# A minibinder against bacterial holo-[acyl-carrier-protein] synthase

The surface that this binder covers on bacterial holo-[acyl-carrier-protein] synthase includes an arginine-bearing helix, a hydrophobic patch bordered by loops, and a corner of mixed charge.

Target sequence: MIQGIGVDIVDIARMQQRIDAASGFRELVFSPAEITYCESKANKYESYAARFAAKEAFLKAVGIGIDFSIDLNQIEITNNKAGKPYFVYTKQVEALLLTHIGFVPDAQVSLSHSREQAIAFVLFNKN

The 88-residue binder meets it with helices 2 and 3.

Starting binder: SEILEEALREFREASELLDQMREVAREIRRAERRGGRGSRREIRRLKRRLNRISNRAERLLHRMLRKYKNNKLIQKGAIIVFALIDRV

Predicted structure:
């Protein structure tokens, strides 16, 4: 049974400005593995924007406000060999989820983009 | 502490910019509901204004991330405001 749904949209040009500002935003939001992956892509700003949208959609789906104390770089989106995105949480994030919602969600993520925006859909079930 | 007081002033400035963005976004939605040829030109003007306010907010947040690089709480606050901008 679906326990939560989240959708978020991120402007790719805005993400480009955030990454290119070199202010620390990238490292605060994305894990080292995510940075390595996105920097390997020709369309890297789409990949960054999609991952940011996915993290925001995740928080919406589980019902945790954006002001929650989860460090975004500890909610990692990775891709399997077929290119399908999935979430990987640190043990710290798992512990916070257990405290706040009582279980570690089995979350599914779908990423898409237009020329201008990245879109993420997140659904989760109780495992 | 003096560092926290200064950061709070900067967060208040960011909050004011966010409120301005929300007001412009509401004006855009009202103009979209009215429709017509005059509305398209007004909507373009409002979107340019929204973009200018957004850019000011983003620049402030980047300055805060650099200025407070050793303060995790202030940096988390700045990241939250970046995400709130996306929701306007």
């Amino acid at each position: 049974m679906i326990q939560g749904i989240g959708v978020d949209i991120v402007d790719i040009a805005r993400m480009q400005q955030r990454i290119d500002a070199a202010s620390g935003f990238r490292e605060l939001v994305f894990s080292p593995a995510e940075i390595t992956y996105c920097e390997s892509k020709a369309n890297k700003y789409e990949s960054y924007a999609a991952r940011f949208a996915a993290k925001e959609a995740f928080l919406k789906a589980v019902g945790i406000g954006i002001d929650f104390s989860i460090d975004l770089n500890q909610i990692e989106i990775t891709n399997n060999k077929a290119g399908k995105p999935y979430f990987v949480y640190t043990k710290q994030v798992e512990a916070l989820l257990l405290t706040h919602i009582g279980f570690v969600p089995d979350a599914q993520v779908s990423l898409s983009h237009s020329r201008e925006q990245a879109i993420a859909f997140v659904l989760f079930n109780k495992n | 502490s003096e560092i926290l007081e200064e950061a709070l002033r900067e967060f208040r400035e960011a909050s004011e910019l966010l409120d301005q963005m929300r007001e412009v976004a509401r004006e855009i939605r009202r103009a979209e509901r009215r429709g017509g040829r005059g509305s398209r030109r007004e909507i373009r003007r409002l979107k340019r204004r929204l973009n200018r306010i957004s850019n000011r907010a983003e620049r402030l947040l980047h300055r805060m991330l650099r200025k407070y690089k050793n303060n995790k709480l202030i940096q988390k606050g700045a990241i939250i405001v970046f995400a709130l901008i996306d929701r306007v």

Everything said here about structures and binding outcomes is computed rather than measured. Each trial makes one or more swaps in the template, meaning the best design so far. Residues belong to the binder unless identified as the target's.

## The target's arginines and the neighbouring patch

Trial 1. Compared with the template, does the version with L65H, K72Y and D86N have improved predicted binding?

Prediction: No, binding declines sharply. In the template, L65 on helix 2 rests against target S23, F25 and L28. On helix 3, K72 forms a salt bridge with target D71, as D86 does with target R14 and R18. The variant has no reliable pose. Making a hydrophobic contact polar and removing paired charges could both hurt, but their effects cannot be separated.

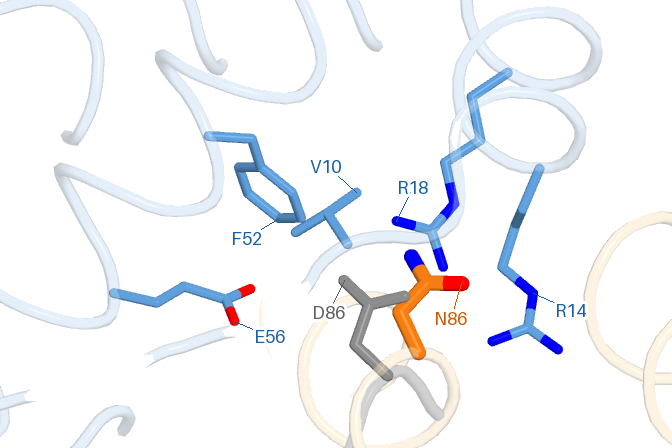
D86N overlaid on the template's pose, with the old side chain gray, the new one orange, and target V10, R14, R18, F52 and E56 blue. The close-ups each come from a single predicted structure, whose polar contacts are dashed; the text counts only contacts that most of the models share.

Trial 2. Is modelled complex formation favoured or disfavoured by S54A?

Prediction: Favoured, and this becomes the template. S54 on helix 2 hydrogen-bonds to target R14, which alanine only grazes. That arginine now bonds to N51 and N55 and loses its salt bridge with D86. Removing the hydroxyl may let it settle among better-placed partners, and alanine also suits a helix.

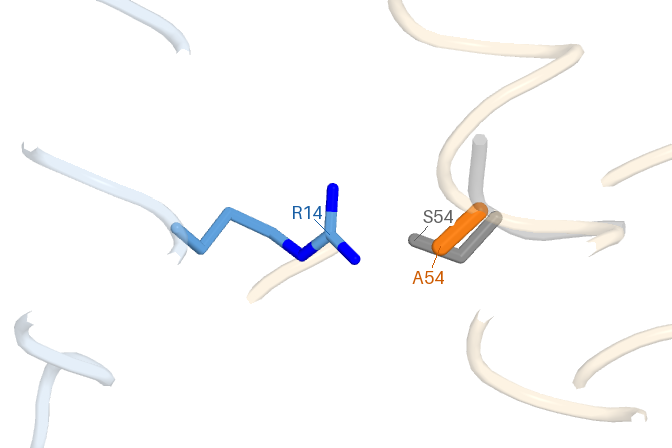
S54A beside target R14.

Trial 3. Are L65F, F82W and R87K expected to make a better or a worse binder?

Prediction: A much worse binder. F65 keeps leucine's partners and adds target G24. On helix 3, W82 still lies against target R18 and F25 but lacks F82's backbone hydrogen bond to that arginine, while position 87 switches its salt bridge from target E56 to target D8. N55, E58 and H62 also lose contacts, suggesting that the larger rings disturb the seating of helix 2.

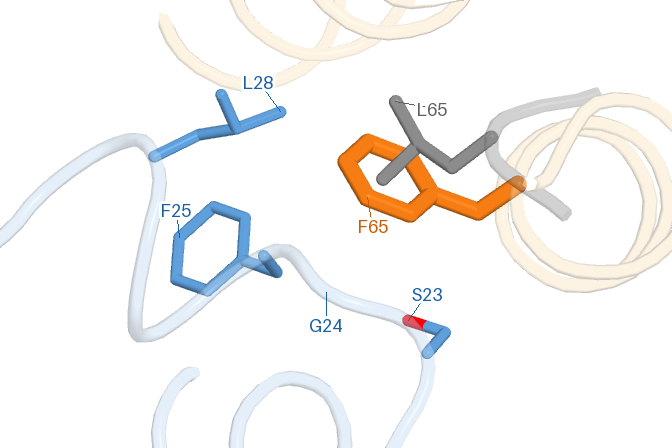
L65F among target S23, G24, F25 and L28.

Trial 4. Does N55D give the target a stronger predicted partner than the template?

Prediction: No, an equivalent one, so N55 stays. Its hydrogen bond to target R14 becomes a salt bridge. That arginine already pairs with E58, so another acid may gain too little to outweigh the cost of shedding water.

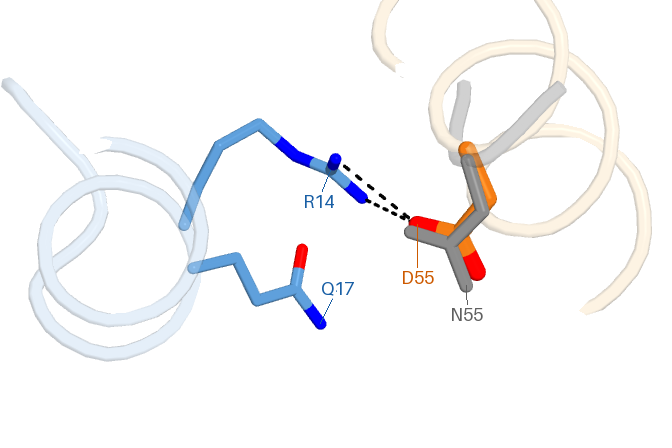
N55D near target R14 and Q17.

Trial 5. With E58Q, R66L and F82R, is computed binding tightened or loosened?

Prediction: Greatly loosened, by the look of it. In the template, E58 pairs with target R14 and R18, R66 hydrogen-bonds to the backbone of target A21, and F82 covers target R18 and F25. The variant cannot be placed with confidence. Removing an acid and adding a positive charge beside the target's arginines is a plausible cause.

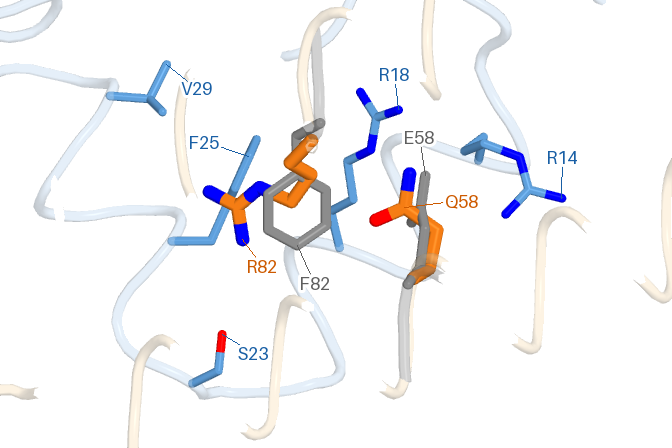
E58Q and F82R overlaid on the template's pose, with target R14, R18, S23, F25 and V29.

## The charged corner and the flanking loops

Trial 6. Which better describes the variant with E5R, L84E and R87H: a stronger predicted binder than the template, or a weaker one?

Prediction: A stronger binder, and all three swaps carry forward. Positions 5 (helix 1) and 84 (helix 3) make no lasting target contact before or after. R87 pairs with target E56 but also presses against the positive target K60, whereas H87 hydrogen-bonds to target D8. A mostly neutral histidine may relieve repulsion, though the other swaps could contribute indirectly.

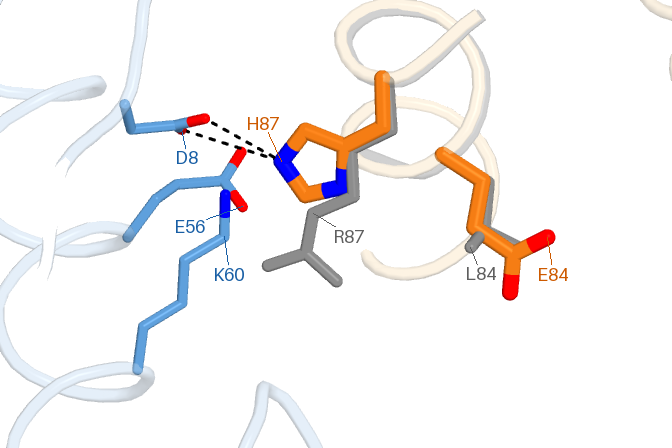
R87H and L84E with target D8, E56 and K60.

Trial 7. Do A54E, K76R and H87D improve predicted binding over the template?

Prediction: No, binding is on a par, and the template stays. E54 gains a salt bridge to target R14 as E58 loses its own. R76 does what lysine does, bonding to the backbone of target F68 and pairing with target D71. D87 attracts target K60 but sits near the acidic target D8 and E56. The gains and costs may cancel.

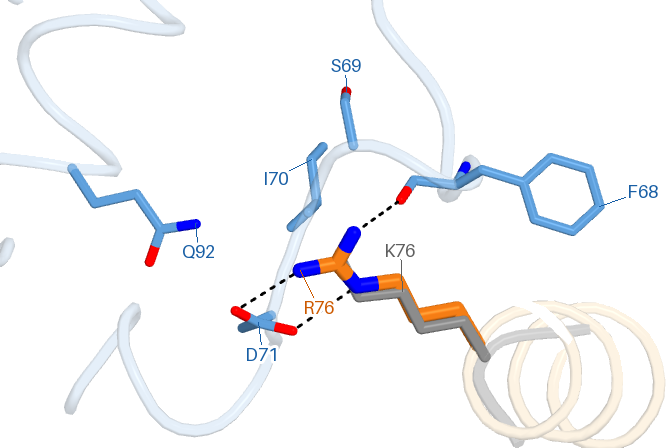
K76R with target F68, S69, I70 and D71.

Trial 8. Do R66K, L73P and Q75M favour or disfavour modelled complex formation?

Prediction: Neither; formation is about the same, and none is kept. K66 still touches target S23 but drops the bond to target A21. On helix 3, P73 gives up leucine's contact with target F68, and M75 meets target L28 as glutamine does. The lost contacts appear dispensable, at least in this combination.

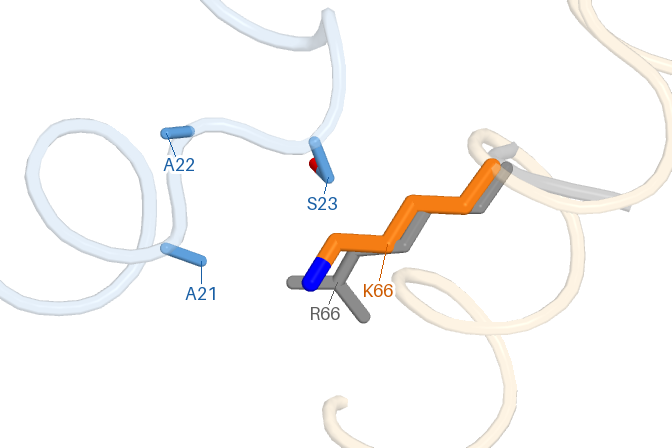
R66K beside target A21, A22 and S23.

Trial 9. Should L73F, I80F and F82L be expected to yield a better or a worse binder?

Prediction: A worse binder. F73 loses contact with target F68. I80 on helix 3 spans target I66, D67 and F68, but F80 reaches only the first. L82 keeps the backbone bond to target R18 and the contact with target F25, yet no longer lies along the arginine. All three positions remain hydrophobic, so shape probably matters here.

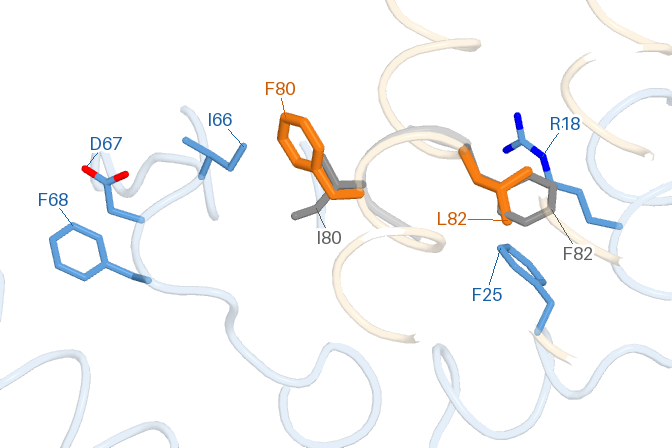
F82L and I80F with target R18, F25, I66, D67 and F68.

## The binder's acids and hydrophobic centre

Trial 10. Do N51L, E58I and R66M offer the target a stronger predicted partner than the template?

Prediction: No, a far weaker one. No dependable pose emerges. These nonpolar side chains on helix 2 cannot reproduce N51's hydrogen bond to target R14, E58's salt bridges to target R14 and R18, or R66's bond to target A21. As in trial 5, losing E58 is a likely contributor, although it is not tested alone.

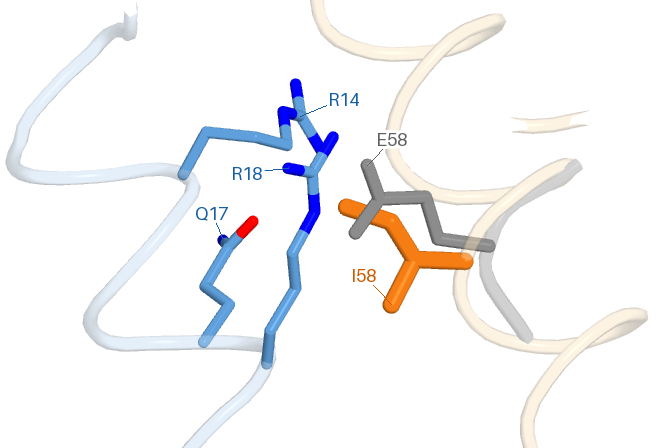
E58I overlaid on the template's pose, near target R14, Q17 and R18.

Trial 11. With L65K, G77L and D86E, does modelled binding tighten or loosen?

Prediction: It appears to loosen greatly. The variant's placement is uncertain, so only the old contacts offer clues. Lysine would bring charge to target F25 and L28. Leucine adds bulk on helix 3 where G77 just brushes target F68. Glutamate lengthens an acid that pairs with target R18 but already lies near the negative target E56.

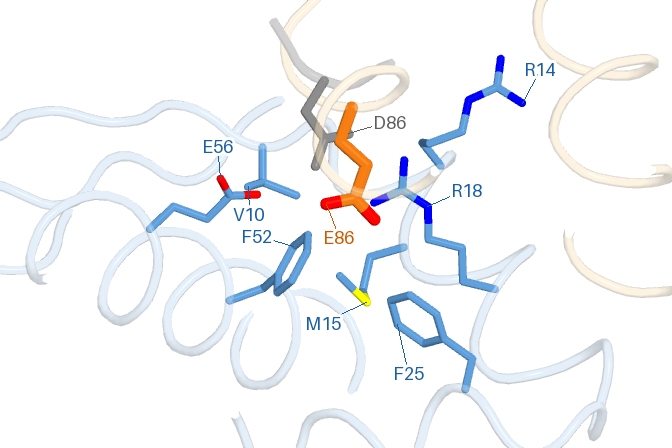
D86E overlaid on the template's pose, with target residues including V10, R14, R18 and E56.

Trial 12. Is the variant with N55Y, I80M and D86L predicted to be stronger or weaker than the template?

Prediction: Much weaker. It finds no convincing pose. The swaps replace N55, which bonds to target R14, and I80, which fits against target I66, D67 and F68, and they remove the charge that pairs D86 with target R18. Every variant altering D86 so far fares badly, which suggests that it matters, but each carries other swaps.

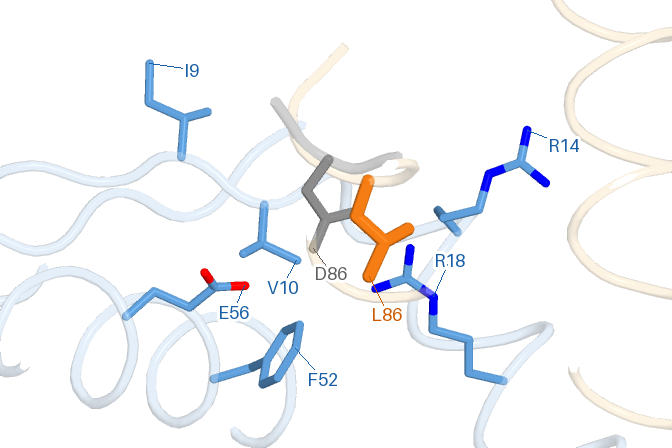
D86L overlaid on the template's pose, with target I9, V10, R14, R18, F52 and E56.

Trial 13. Compared with the template, does L65W improve computed binding?

Prediction: No, binding declines steeply. Tryptophan retains target F25 and L28, reaches target A22 and bonds to the backbone of target S23. However, H62 shifts from target A21 and S23 to target Q17, and E58 stops resting against target R18. This lone swap shows that position 65 is sensitive, probably because a large ring displaces its neighbours on helix 2. New contacts need not mean a better fit.

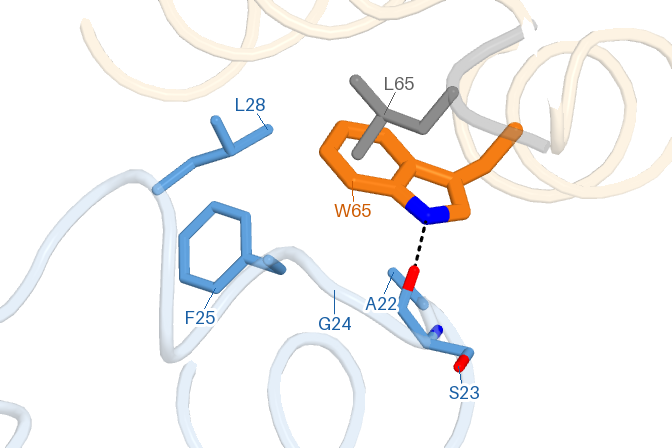
L65W among target A22, S23, G24, F25 and L28.

## Helix 1 and the flanks of the interface

Trial 14. Is predicted complex formation favoured or disfavoured by E6S, R12A and I85V?

Prediction: Favoured, and all three join the template. Positions 6 and 12 on helix 1 have no persistent target contact in either form. On helix 3, I85 skims target R18, and the smaller valine skims target R14 and R18. These contacts do not explain the gain.

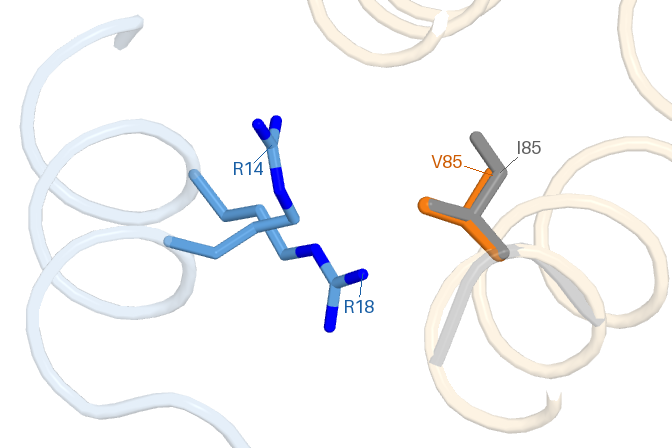
I85V near target R14 and R18.

Trial 15. Is E32Q expected to give the target a stronger partner than the template?

Prediction: No, an equivalent one, and E32 stays. Neither side chain engages the target from this helix 1 site, which is probably why removing the charge matters little.

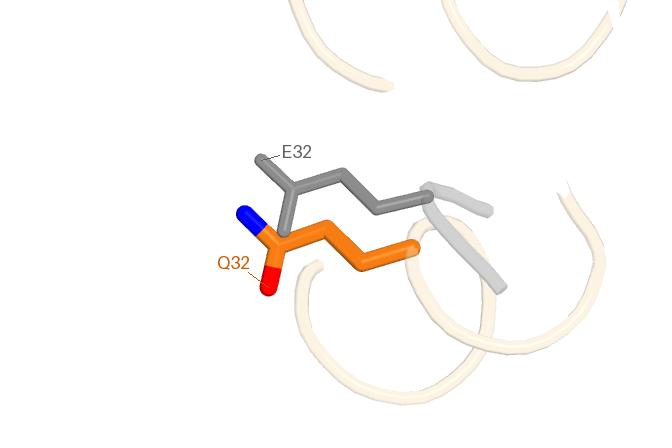
E32Q, with no target residue close enough to draw.

Trial 16. Do R66W, I80L and F82W tighten or loosen predicted binding?

Prediction: They seem to loosen it greatly. W66 loses target A21 and S23, and L80 loses target I66. As in trial 3, W82 lacks the backbone bond to target R18, and E58 no longer rests against that arginine. The repetition suggests that tryptophan is too bulky at 82, though neither trial isolates it.

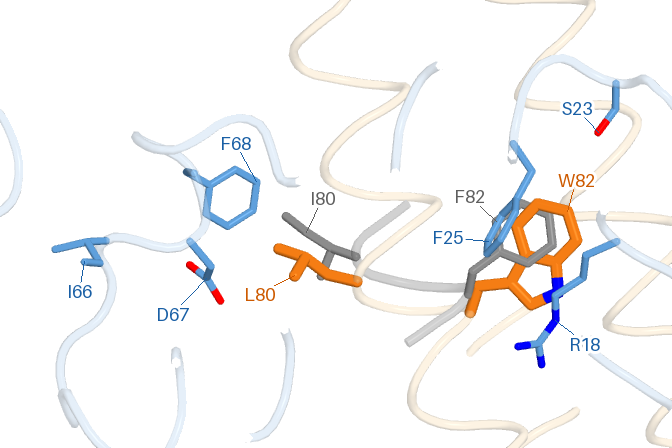
I80L and F82W with target R18, S23, F25, I66, D67 and F68.

## The whole interface

The best design comes from trial 14 and carries E5R, E6S, R12A, S54A, L84E, I85V and R87H. It is predicted to bind far better than the start, with a confidently modelled interface.

Final binder: SEILRSALREFAEASELLDQMREVAREIRRAERRGGRGSRREIRRLKRRLNRIANRAERLLHRMLRKYKNNKLIQKGAIIVFAEVDHV

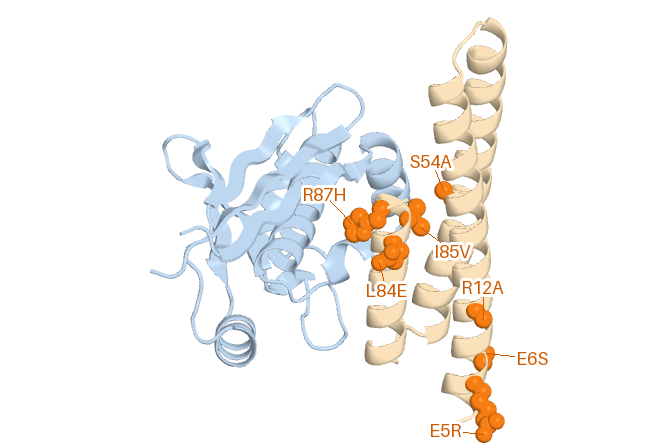
The final complex, with the target pale blue, the binder pale orange and the side chains that differ from the start as orange spheres.

Around target R14 and R18, the predictions favour acids at 58 and 86, hydrogen-bonding side chains at 51 and 55, and alanine over serine at 54. Extra acids at 54 or 55 bring no evident benefit.

On the patch formed by target F25, L28 and V29, they favour hydrophobic side chains of fitting size: leucine at 65, phenylalanine at 82 and isoleucine at 79, which is never varied. At the loops, the favoured design sets H62 against target S23, I80 against target I66 through F68, and positive charges at 72 and 76 opposite target D71. A mostly neutral, polar residue at 87 appears to suit the corner of mixed charge.

The predictions argue against bulky rings or polar groups at 65, tryptophan or arginine at 82, reshaping I80, and replacing E58 or D86. Of these warnings, only the one against tryptophan at 65 rests on a lone swap; the rest are inferred from combinations.